Antibody Recognition of a Helical Groove and Its Adjoining Loop on a Helix-Turn-Helix Regulator

The target was a helix-turn-helix transcriptional regulator from Actinomycetes, a member of a family best known for binding DNA. The binder was an antibody Fv, and its residues are labeled heavy or light below; all other residues belong to the target. Numbering runs sequentially along each chain.

Target sequence: MSRLLAMIDEYRDAHGQPSDASIARAIGIAPQTLNSWRKRGMRKLPNQETLRELARFLKRSEADVLYAAGVDTGYIIETEADPAADAAEAG

Starting binder, heavy and light chains: VH: QVQLQQSGPDVVRPGVSVKISCKGSGYNFTKYDLHWVKQSHAKSLEWIGVIDPSKGETKYNQKFKGKAAITVDKSSSTAYLELARLTSEDSAIYYCASSYNKGVLYYWGQGTSVTVSS VL: DIVLTQSPATLSVTPGDSVSLSCRASQTVSYTLHWYQQKSHESPRLLIKYALVPQSGIPSRFSGSGSGTDFTLSINSVETEDFGMYFCQQGFNDPLTFGAGTKLELK

Folding the sequences together gives this model.
């Protein structure tokens, strides 16, 4: 399961189930992009602006969002040296 | 606890070779890449190269090709840096450091001082 | 090779001051920019990885920001144990490269 999508779904659950289309618009991505993330997984780390808008929208730190998206895309690979307590809780 | 324990300081004459060791413990040694870094005169840090301990594959900074050779002994969880034909420019502190991805140097050895003296 | 330019070279402060250390890359390194602390007579210690992410066990007064070419390490309310050298390092392209460092010292 995607850690970033889990953060988005936690937000939806806490805020009256806003649609994916409304969330995509709020963070400045096409609804097709968010749909692709759900169907095929995230292939690349989103650009800085998208990560920043996600952090703002989800009320999470940019570091938390980067870490979640980073692990989802393979940009970040968790290690024994890097306990993922915050990222695991977020994902 | 993760530890990278390096061999003690060396004082050597010009033209000689030196071999520095770095023994890892407290983690899965072959899972992490092992890097070597040179620190000259208190401040300048230079990447020498890296070895994948599982495959023995190496990559070098072009600046250190012909100077440095990196090897590993998996059975003893020890990496080695050999420096050839030493000159005074090779006097520095040499660090080993472990990394898994994107060049994040998670753990560092205590450093090995090499002094080239006539 | 990717050149990392750190500024200022030296930063003189009183404990309790808040400071920012700059690292600029000659080309984009995305988020693959890491920060290390080196105290006198010690080996470097990882502080911040991937520009933003604190390493486990690092005090919360340390934080990182930026991406691409412009990066900042911030220290909120400097403590006496924070004096020493701070280096940025990119892991985006081989060879890995380091900045020349910023020395944080007592005013």
């Amino acid at each position: 399961m995607s850690r970033l999508l889990a953060m988005i779904d936690e937000y939806r659950d806490a805020h009256g189930q806003p649609s994916d289309a409304s969330i995509a618009r709020a963070i400045g991505i096409a609804p097709q992009t968010l749909n692709s993330w759900r169907k095929r997984g995230m292939r690349k780390l989103p650009n800085q602006e998208t990560l920043r808008e996600l952090a703002r929208f989800l009320k999470r730190s940019e570091a938390d969002v980067l870490y979640a998206a980073g692990v989802d895309t393979g940009y970040i690979i968790e290690t024994e040296a890097d306990p993922a307590a915050d990222a695991a809780e977020a994902g | 606890q993760v530890q990278l324990q390096q061999s003690g300081p060396d004082v050597v004459r010009p033209g000689v070779s030196v071999k520095i060791s770095c023994k890892g413990s407290g983690y899965n040694f072959t899972k992490y890449d092992l890097h070597w870094v040179k620190q000259s005169h208190a401040k300048s840090l230079e990447w020498i190269g890296v070895i994948d301990p599982s495959k023995g594959e190496t990559k070098y900074n072009q600046k250190f090709k012909g100077k440095a050779a990196i090897t590993v002994d998996k059975s003893s969880s020890t990496a080695y840096l050999e420096l050839a034909r030493l000159t005074s420019e090779d006097s520095a502190i040499y660090y080993c450091a472990s990394s898994y991805n994107k060049g994040v140097l998670y753990y560092w050895g205590q450093g090995t001082s090499v002094t080239v003296s006539s | 090779d990717i050149v990392l330019t750190q500024s200022p070279a030296t930063l003189s402060v009183t404990p309790g001051d808040s400071v920012s250390l700059s690292c600029r890359a000659s080309q984009t390194v995305s988020y693959t920019l890491h920060w290390y602390q080196q105290k006198s007579h010690e080996s470097p210690r990882l502080l911040i990885k991937y520009a933003l992410v604190p390493q486990s066990g690092i005090p919360s007064r340390f934080s990182g920001s930026g991406s691409g070419t412009d990066f900042t390490l911030s220290i909120n309310s400097v403590e006496t144990e924070d004096f020493g050298m701070y280096f940025c390092q990119q892991g985006f392209n081989d060879p890995l490269t380091f900045g020349a460092g910023t020395k944080l010292e007592l005013k």

The site posed a mixed chemical problem. Helical residues L51, A63, L66 and Y67 offered a greasy surface, edged by the polar Q48 and the acidic E62. Beside it ran a loop in which Y75, I76 and I77 gave way to E78, T79 and E80. A binder had to cover the hydrophobic part while satisfying the polar groups and exposed backbone around it. In the starting model, light Y31, Y50, L52 and V53 covered the helices and Y75, while heavy Y100, N101 and K102 lay along the loop.

None of these antibodies was made or tested: the structures and the effects on binding alike are computed predictions. Each candidate was compared with the template, meaning the best design up to that point.

1. When heavy N101Q was modeled, the complex with the target was predicted to be essentially unaffected, and the template was kept. Heavy N101, in CDR-H3, had packed against I77; heavy Q101 instead formed a hydrogen bond with Y67. Nearby, heavy Y100 lost its contact with I77 and heavy K102 its contact with Y75, while heavy K31 gained one with E80. The longer amide probably exchanged one set of modest contacts for another.

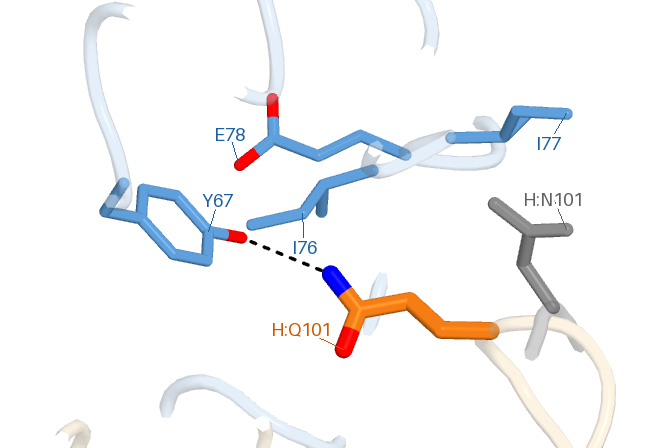
Close-up of heavy N101Q near Y67, I76, I77 and E78, with the old side chain gray, the new one orange and the target blue; the old binder is laid onto the new pose. Throughout, dashed lines are the polar contacts of just the one model drawn; the description keeps to bonds found in a majority of the models.

2. The binder was altered by light T32I and light N93G. Its predicted grip on the target was thereby greatly loosened, and the template stood. Light T32, in CDR-L1, had bonded to Y75 through both its backbone and its side chain; light N93, in CDR-L3, had no steady contact. The new complex could not be placed with confidence, so its contacts are unknown. Isoleucine has no side-chain hydrogen-bonding group, which may have contributed, but the two mutations were not separated.

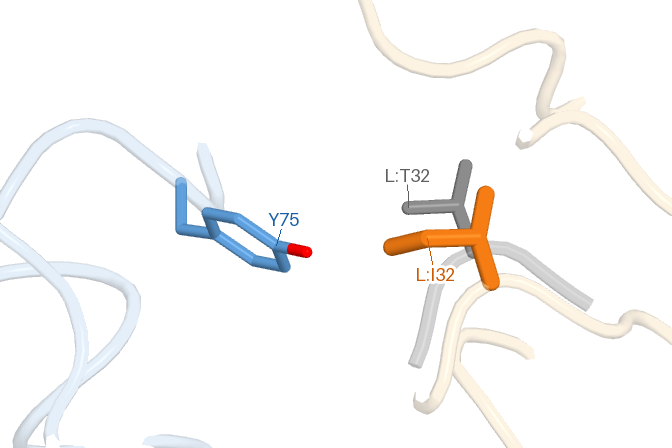
Close-up of light T32I beside the target's Y75.

3. The modeled complex suggested that light Y50P and light L52F, versus the template, loosened binding to the target by a large margin; neither was carried forward. Both positions are in CDR-L2. Light Y50 had packed on Y75 and I76, and light L52 on E62, A63 and L66. Proline removed an aromatic ring and phenylalanine enlarged a snug aliphatic contact, so either could have disturbed the fit. No reliable pose emerged to show which mattered.

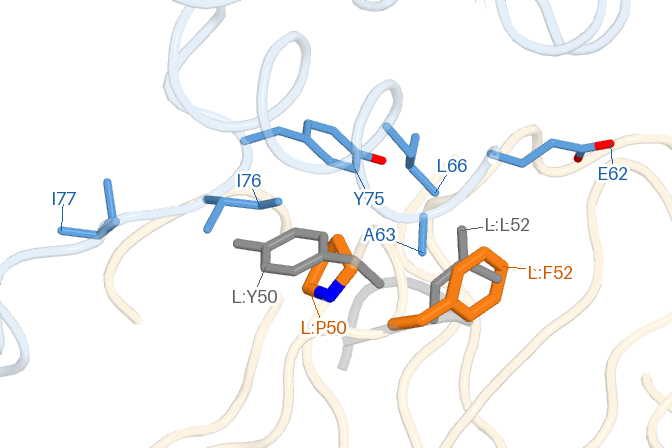
Close-up of light Y50P and light L52F, with E62, A63, L66, Y75, I76 and I77 drawn.

4. With heavy Y106R and light Y50F made in this binder, predicted binding to the target went up, and the pair became the new template. Heavy Y106, in CDR-H3, had packed on A81, whereas heavy R106 made no steady contact. Light F50 kept the packing on Y75 and I76, and heavy N101 gained a side-chain hydrogen bond to the backbone of I77. Losing a hydroxyl over a greasy patch may have helped, but the gain belongs to the pair.

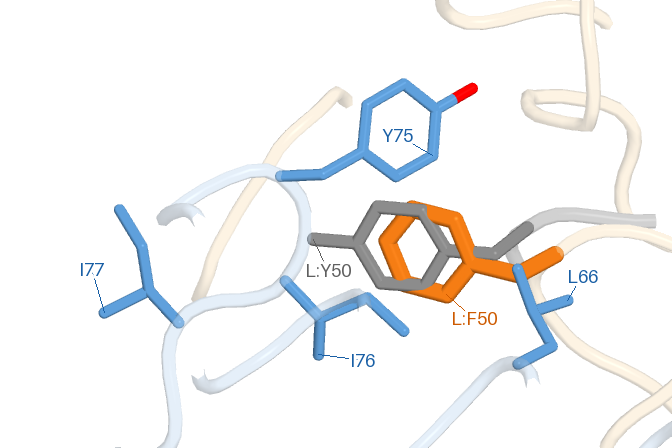
Close-up of light Y50F, with L66, Y75, I76 and I77 drawn.

5. Against the template, light S30Y was predicted to leave the binder essentially unchanged, and it was not adopted. Light S30, in CDR-L1, had hydrogen-bonded to Y75. Light Y30 reached instead to the backbone of L45 and P46 and packed on L45 and Y75, as the whole pose shifted. The larger aromatic side chain found more surface, yet the new contacts seem only to have offset what the shift cost.

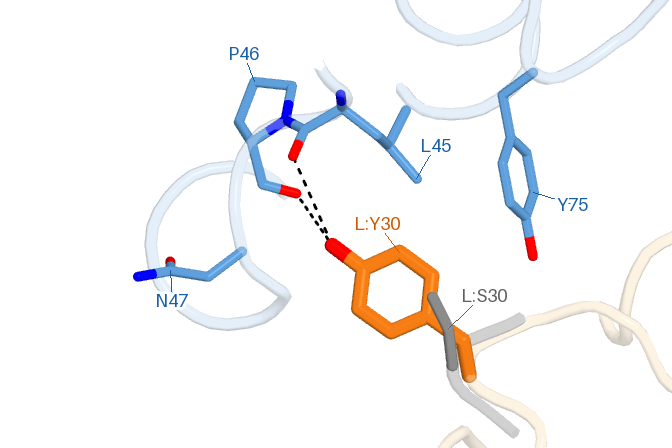
Close-up of light S30Y, with L45, P46, N47 and Y75 drawn.

6. Heavy Y100H, light Y31L and light F50Y were combined. Predicted binding after these mutations was much weaker, and the template was retained. Heavy Y100 had packed on T79. Light Y31 had spanned L45, Q48, L51, L66 and Y75, with a backbone hydrogen bond to Y75, while light F50 had covered Y75 and I76. Leucine at light 31 is smaller and not aromatic, a plausible weakness, but the model gave no dependable pose and the three changes cannot be ranked.

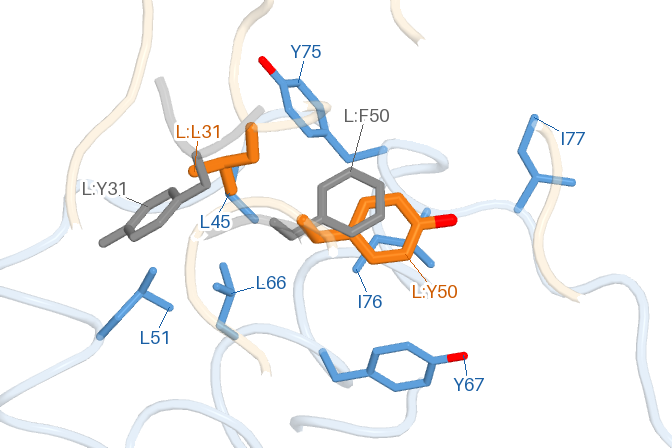
Close-up of light Y31L and light F50Y, with L45, L51, L66, Y67, Y75, I76 and I77 drawn.

7. When light Y31R and light T32S were modeled, the complex with the target was predicted to be strongly destabilized, and the template was left as it was. Light Y31 had filled the space among L45, Q48, L51, L66 and Y75; its neighbor light T32 had bonded to Y75 through backbone and side chain. A charged arginine is a poor substitute for an aromatic ring on a largely greasy surface, which may explain much of the loss. The uncertain pose leaves the share due to serine open.

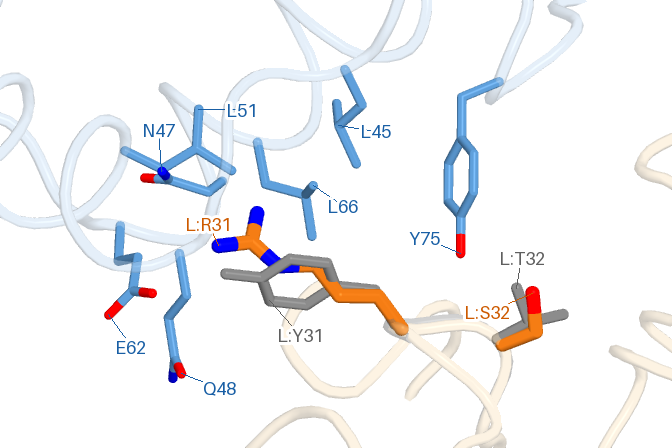
Close-up of light Y31R and light T32S laid onto the earlier design's pose, with L45, N47, Q48, L51, E62, L66 and Y75 drawn.

8. The binder was altered by heavy Y32W, heavy K102L and light F50L. Its predicted grip on the target was thereby loosened severely, and the template remained in place. Heavy Y32, in CDR-H1, had only grazed T79 and D82, and heavy K102 had no steady contact. Light F50 had the most to lose, since it packed on Y75 and I76. Leucine lacks the ring that had lain there, a possible cause, though no trustworthy pose was available to test it.

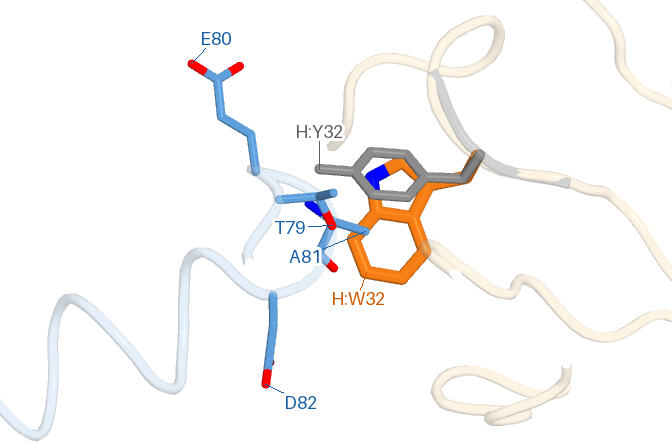
Close-up of heavy Y32W laid onto the earlier design's pose, with T79, E80, A81 and D82 drawn.

9. The modeled complex suggested that heavy Y100N, light Y31L and light L52R, versus the template, greatly loosened binding to the target, so all three were dropped. In the template, heavy Y100 touched T79, light Y31 covered the broad patch from L45 to Y75, and light L52 packed on E62, A63 and L66. Arginine might have paired with E62, but its charge suits A63 and L66 poorly. The new contacts could not be resolved, nor could the individual effects.

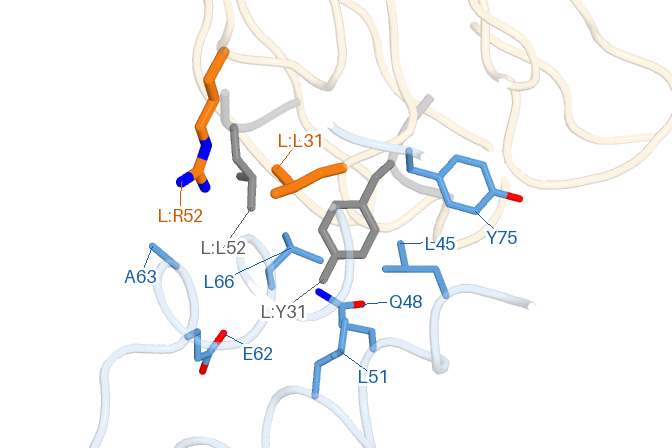
Close-up of light Y31L and light L52R, with L45, Q48, L51, E62, A63, L66 and Y75 drawn.

10. With heavy K31T, light T32I and light K49Y made in this binder, predicted binding to the target went down sharply, and the template was unchanged. Neither heavy K31 nor light K49, a framework residue, had held a steady contact. Light T32 had, through its two kinds of hydrogen bond to Y75. Isoleucine could not replace the side-chain bond, which makes it a reasonable suspect, but the modeled placement was too uncertain for a firm assignment.

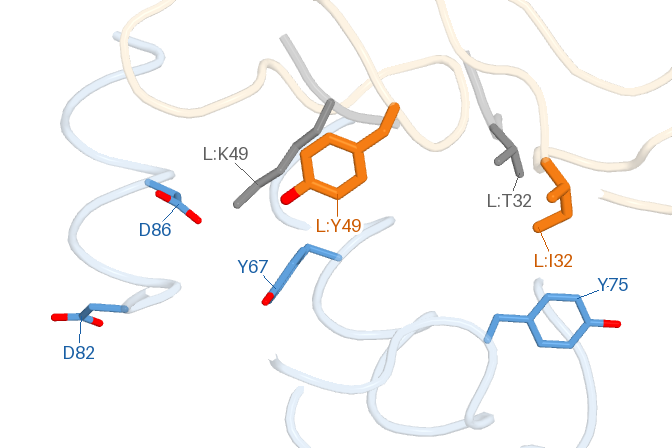
Close-up of light T32I and light K49Y, with Y67, Y75, D82 and D86 drawn.

11. Against the template, the combination of heavy K31R, light S30Y and light S56G was predicted to leave the binder much as it was, and it was not carried forward. Heavy R31 formed a salt bridge with E80, where heavy K31 had made no steady contact. Light Y30 merely brushed Y75, in place of the hydrogen bond from light S30, and light 56 was idle before and after. The new charge pairing may have balanced the weaker contact at light 30.

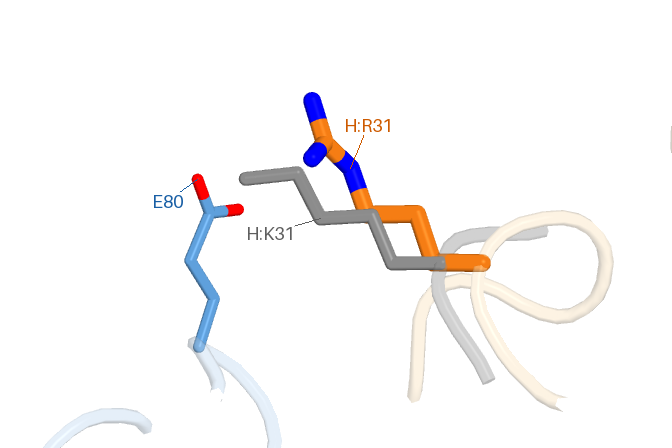
Close-up of heavy K31R beside the target's E80.

12. Light V53I was the sole mutation. Predicted binding after it was stronger, and it joined the template. Light V53, in CDR-L2, had packed only on Y67; light I53 packed on A63, L66 and Y67, with some shift of the pose. Isoleucine is slightly larger than valine and equally nonpolar, so the likely reason is fuller coverage of this greasy surface. Here the gain can be assigned to a single residue.

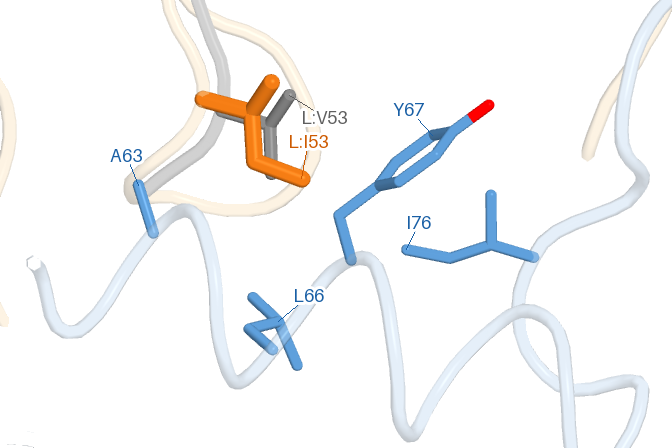
Close-up of light V53I, with A63, L66, Y67 and I76 drawn.

13. When heavy Y100N, heavy Y107I and light Y31S were modeled, the complex with the target was predicted to be strongly destabilized, and the template was kept. Heavy N100 still touched T79, and heavy 107 made no steady contact in either form. Light S31 kept its backbone hydrogen bond and some packing on Y75 but lost L45, Q48, L51 and L66. The small serine probably left that surface uncovered, and a new hydrogen bond from heavy N101 to the backbone of Y75 did not compensate.

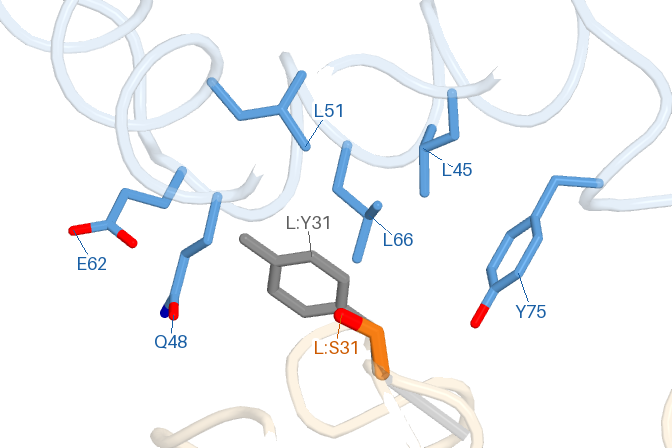
Close-up of light Y31S, with L45, Q48, L51, E62, L66 and Y75 drawn.

14. The binder was altered by light S30E, light Y31F and light F50Y. Its predicted grip on the target was thereby loosened, and the template stayed. Locally little was lost: light E30 kept the hydrogen bond to Y75 and added packing, while light F31 and light Y50 kept their predecessors' contacts. Elsewhere, heavy Y100 left T79, heavy N101 stopped packing on I77, and light L52 left E62. That shift may underlie the loss, but the contacts do not say which mutation caused it.

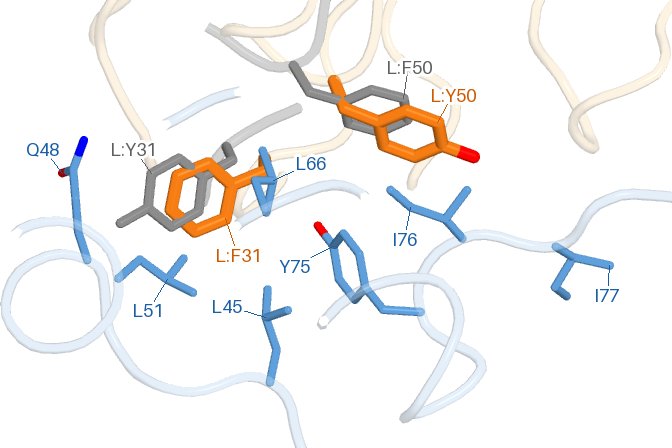
Close-up of light Y31F and light F50Y, with L45, Q48, L51, L66, Y75, I76 and I77 drawn.

15. The modeled complex suggested that heavy N101L and heavy Y107W, versus the template, loosened binding to the target; neither was kept. Heavy N101 had packed on I77 and hydrogen-bonded to its backbone. Heavy L101 packed on E78 instead, while heavy W107 found P83. Leucine's side chain cannot form a hydrogen bond, so the lost link to I77 is a likely contributor, although the shifted pose and the second mutation cloud the case.

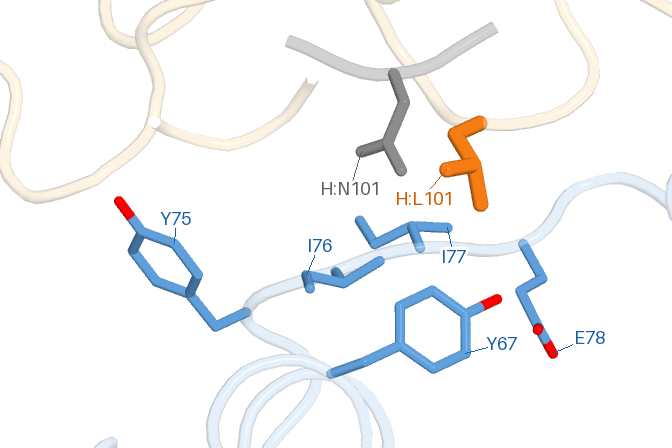
Close-up of heavy N101L, with Y67, Y75, I76, I77 and E78 drawn.

16. With heavy Y100H and light I53W made in this binder, predicted binding to the target went down by a large margin, and the template held. Heavy H100 still packed on T79. Light W53 kept A63 and Y67 but lost L66. Tryptophan may be too bulky for the place isoleucine had filled, yet one missing contact hardly accounts for so large a drop, and the histidine may share the blame.

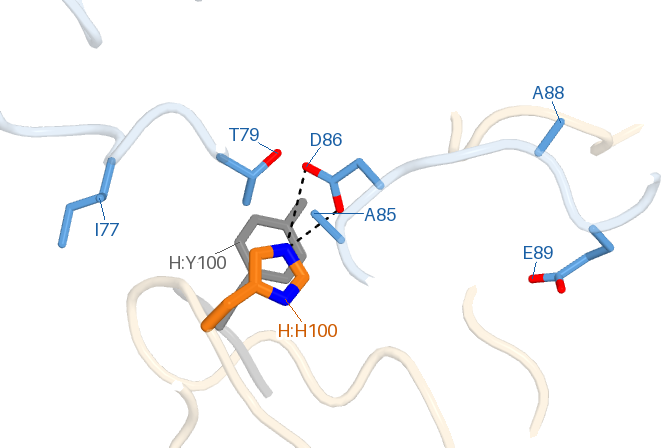
Close-up of heavy Y100H, with I77, T79, A85, D86, A88 and E89 drawn.

17. Against the template, light S30T, light Y31G and light T32G together were predicted to leave a far poorer binder, and none was adopted. Light T30 bonded to Q48 and packed on E62 and L66, but light G31 and light G32 scarcely met the surface. The broad packing of light Y31 and the bonds of light T32 to Y75 disappeared, and light F50 also left Y75. Glycine has no side chain to cover the site, the likeliest reason for the collapse.

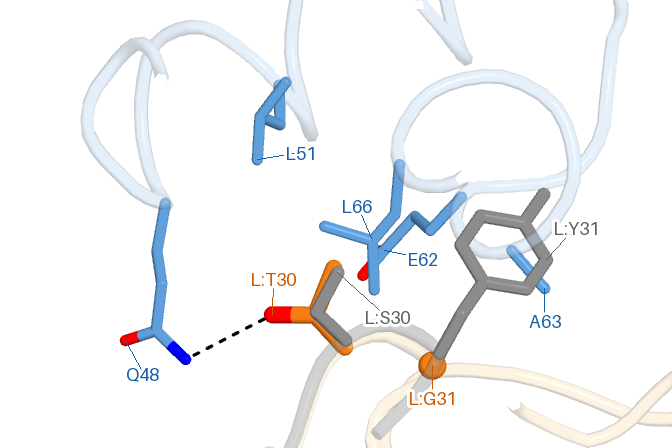
Close-up of light S30T and light Y31G, with Q48, L51, E62, A63 and L66 drawn; the old binder is laid onto the new pose.

18. Heavy N101Q, light S30E and light P54L were introduced together. Predicted binding after these mutations was stronger, and they entered the template. Heavy Q101 kept the packing on I77 and the hydrogen bond to its backbone, and added I76. Light E30 kept its hydrogen bond to Y75 and packed on it as well. Heavy K102 gained a hydrogen bond to the backbone of Y75, light I53 lost A63, and light 54 stayed out of contact. Fuller engagement of the loop may explain the gain, which cannot be divided among the three.

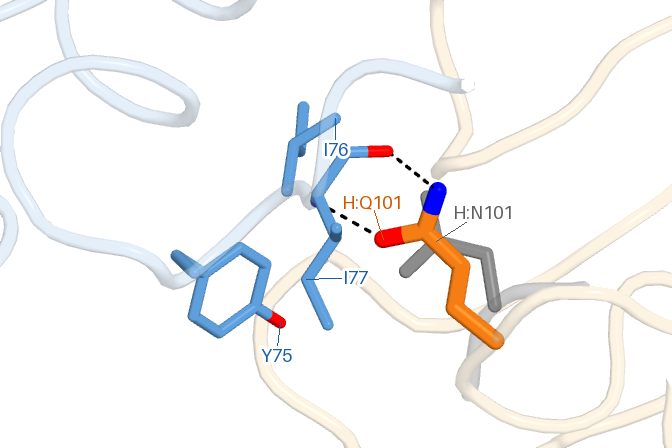
Close-up of heavy N101Q, with Y75, I76 and I77 drawn.

This last candidate was the best overall, with predicted binding far stronger than that of the starting antibody. It carried heavy N101Q and Y106R, and light S30E, Y50F, V53I and P54L.

Final binder, heavy and light chains: VH: QVQLQQSGPDVVRPGVSVKISCKGSGYNFTKYDLHWVKQSHAKSLEWIGVIDPSKGETKYNQKFKGKAAITVDKSSSTAYLELARLTSEDSAIYYCASSYQKGVLRYWGQGTSVTVSS VL: DIVLTQSPATLSVTPGDSVSLSCRASQTVEYTLHWYQQKSHESPRLLIKFALILQSGIPSRFSGSGSGTDFTLSINSVETEDFGMYFCQQGFNDPLTFGAGTKLELK

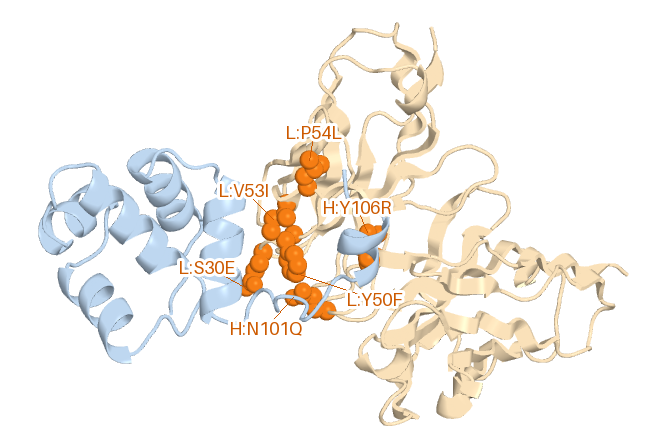
The whole final complex, with the target pale blue, the binder pale orange and the side chains that differ from the start shown as orange spheres.

What this target wants from a binder, as far as the predictions go, is a greasy, partly aromatic light-chain surface joined to a polar heavy-chain reach along the loop. They favor a large aromatic residue at light 31, which covers L45, Q48, L51, L66 and Y75. Leucine, arginine, serine and glycine there all appeared in much weaker candidates, though never alone; phenylalanine preserved the contacts, but in a candidate that also weakened. Light 32 is best left as threonine, bonded to Y75, since every candidate that replaced it fell sharply, again with other changes present.

In CDR-L2, the predictions favor an aromatic residue at light 50 against Y75 and I76, leucine at light 52 against E62, A63 and L66, and isoleucine at light 53 near L66 and Y67. Only the last rests on a mutation tried alone. Proline or leucine at light 50, phenylalanine or arginine at light 52, and tryptophan at light 53 are best avoided, with the caution that each came in company.

On the heavy chain, a side chain at 101 that can both pack and hydrogen-bond suits I77. Glutamine was neutral in the first template but part of a later gain, so its value appears to depend on context. Tyrosine at heavy 100 and lysine at heavy 102 are the safer choices. Light 30 is more tolerant: tyrosine was neutral, and glutamate appeared in both a weaker and a stronger candidate. Arginine at heavy 31 can pair with E80, but no net benefit was predicted.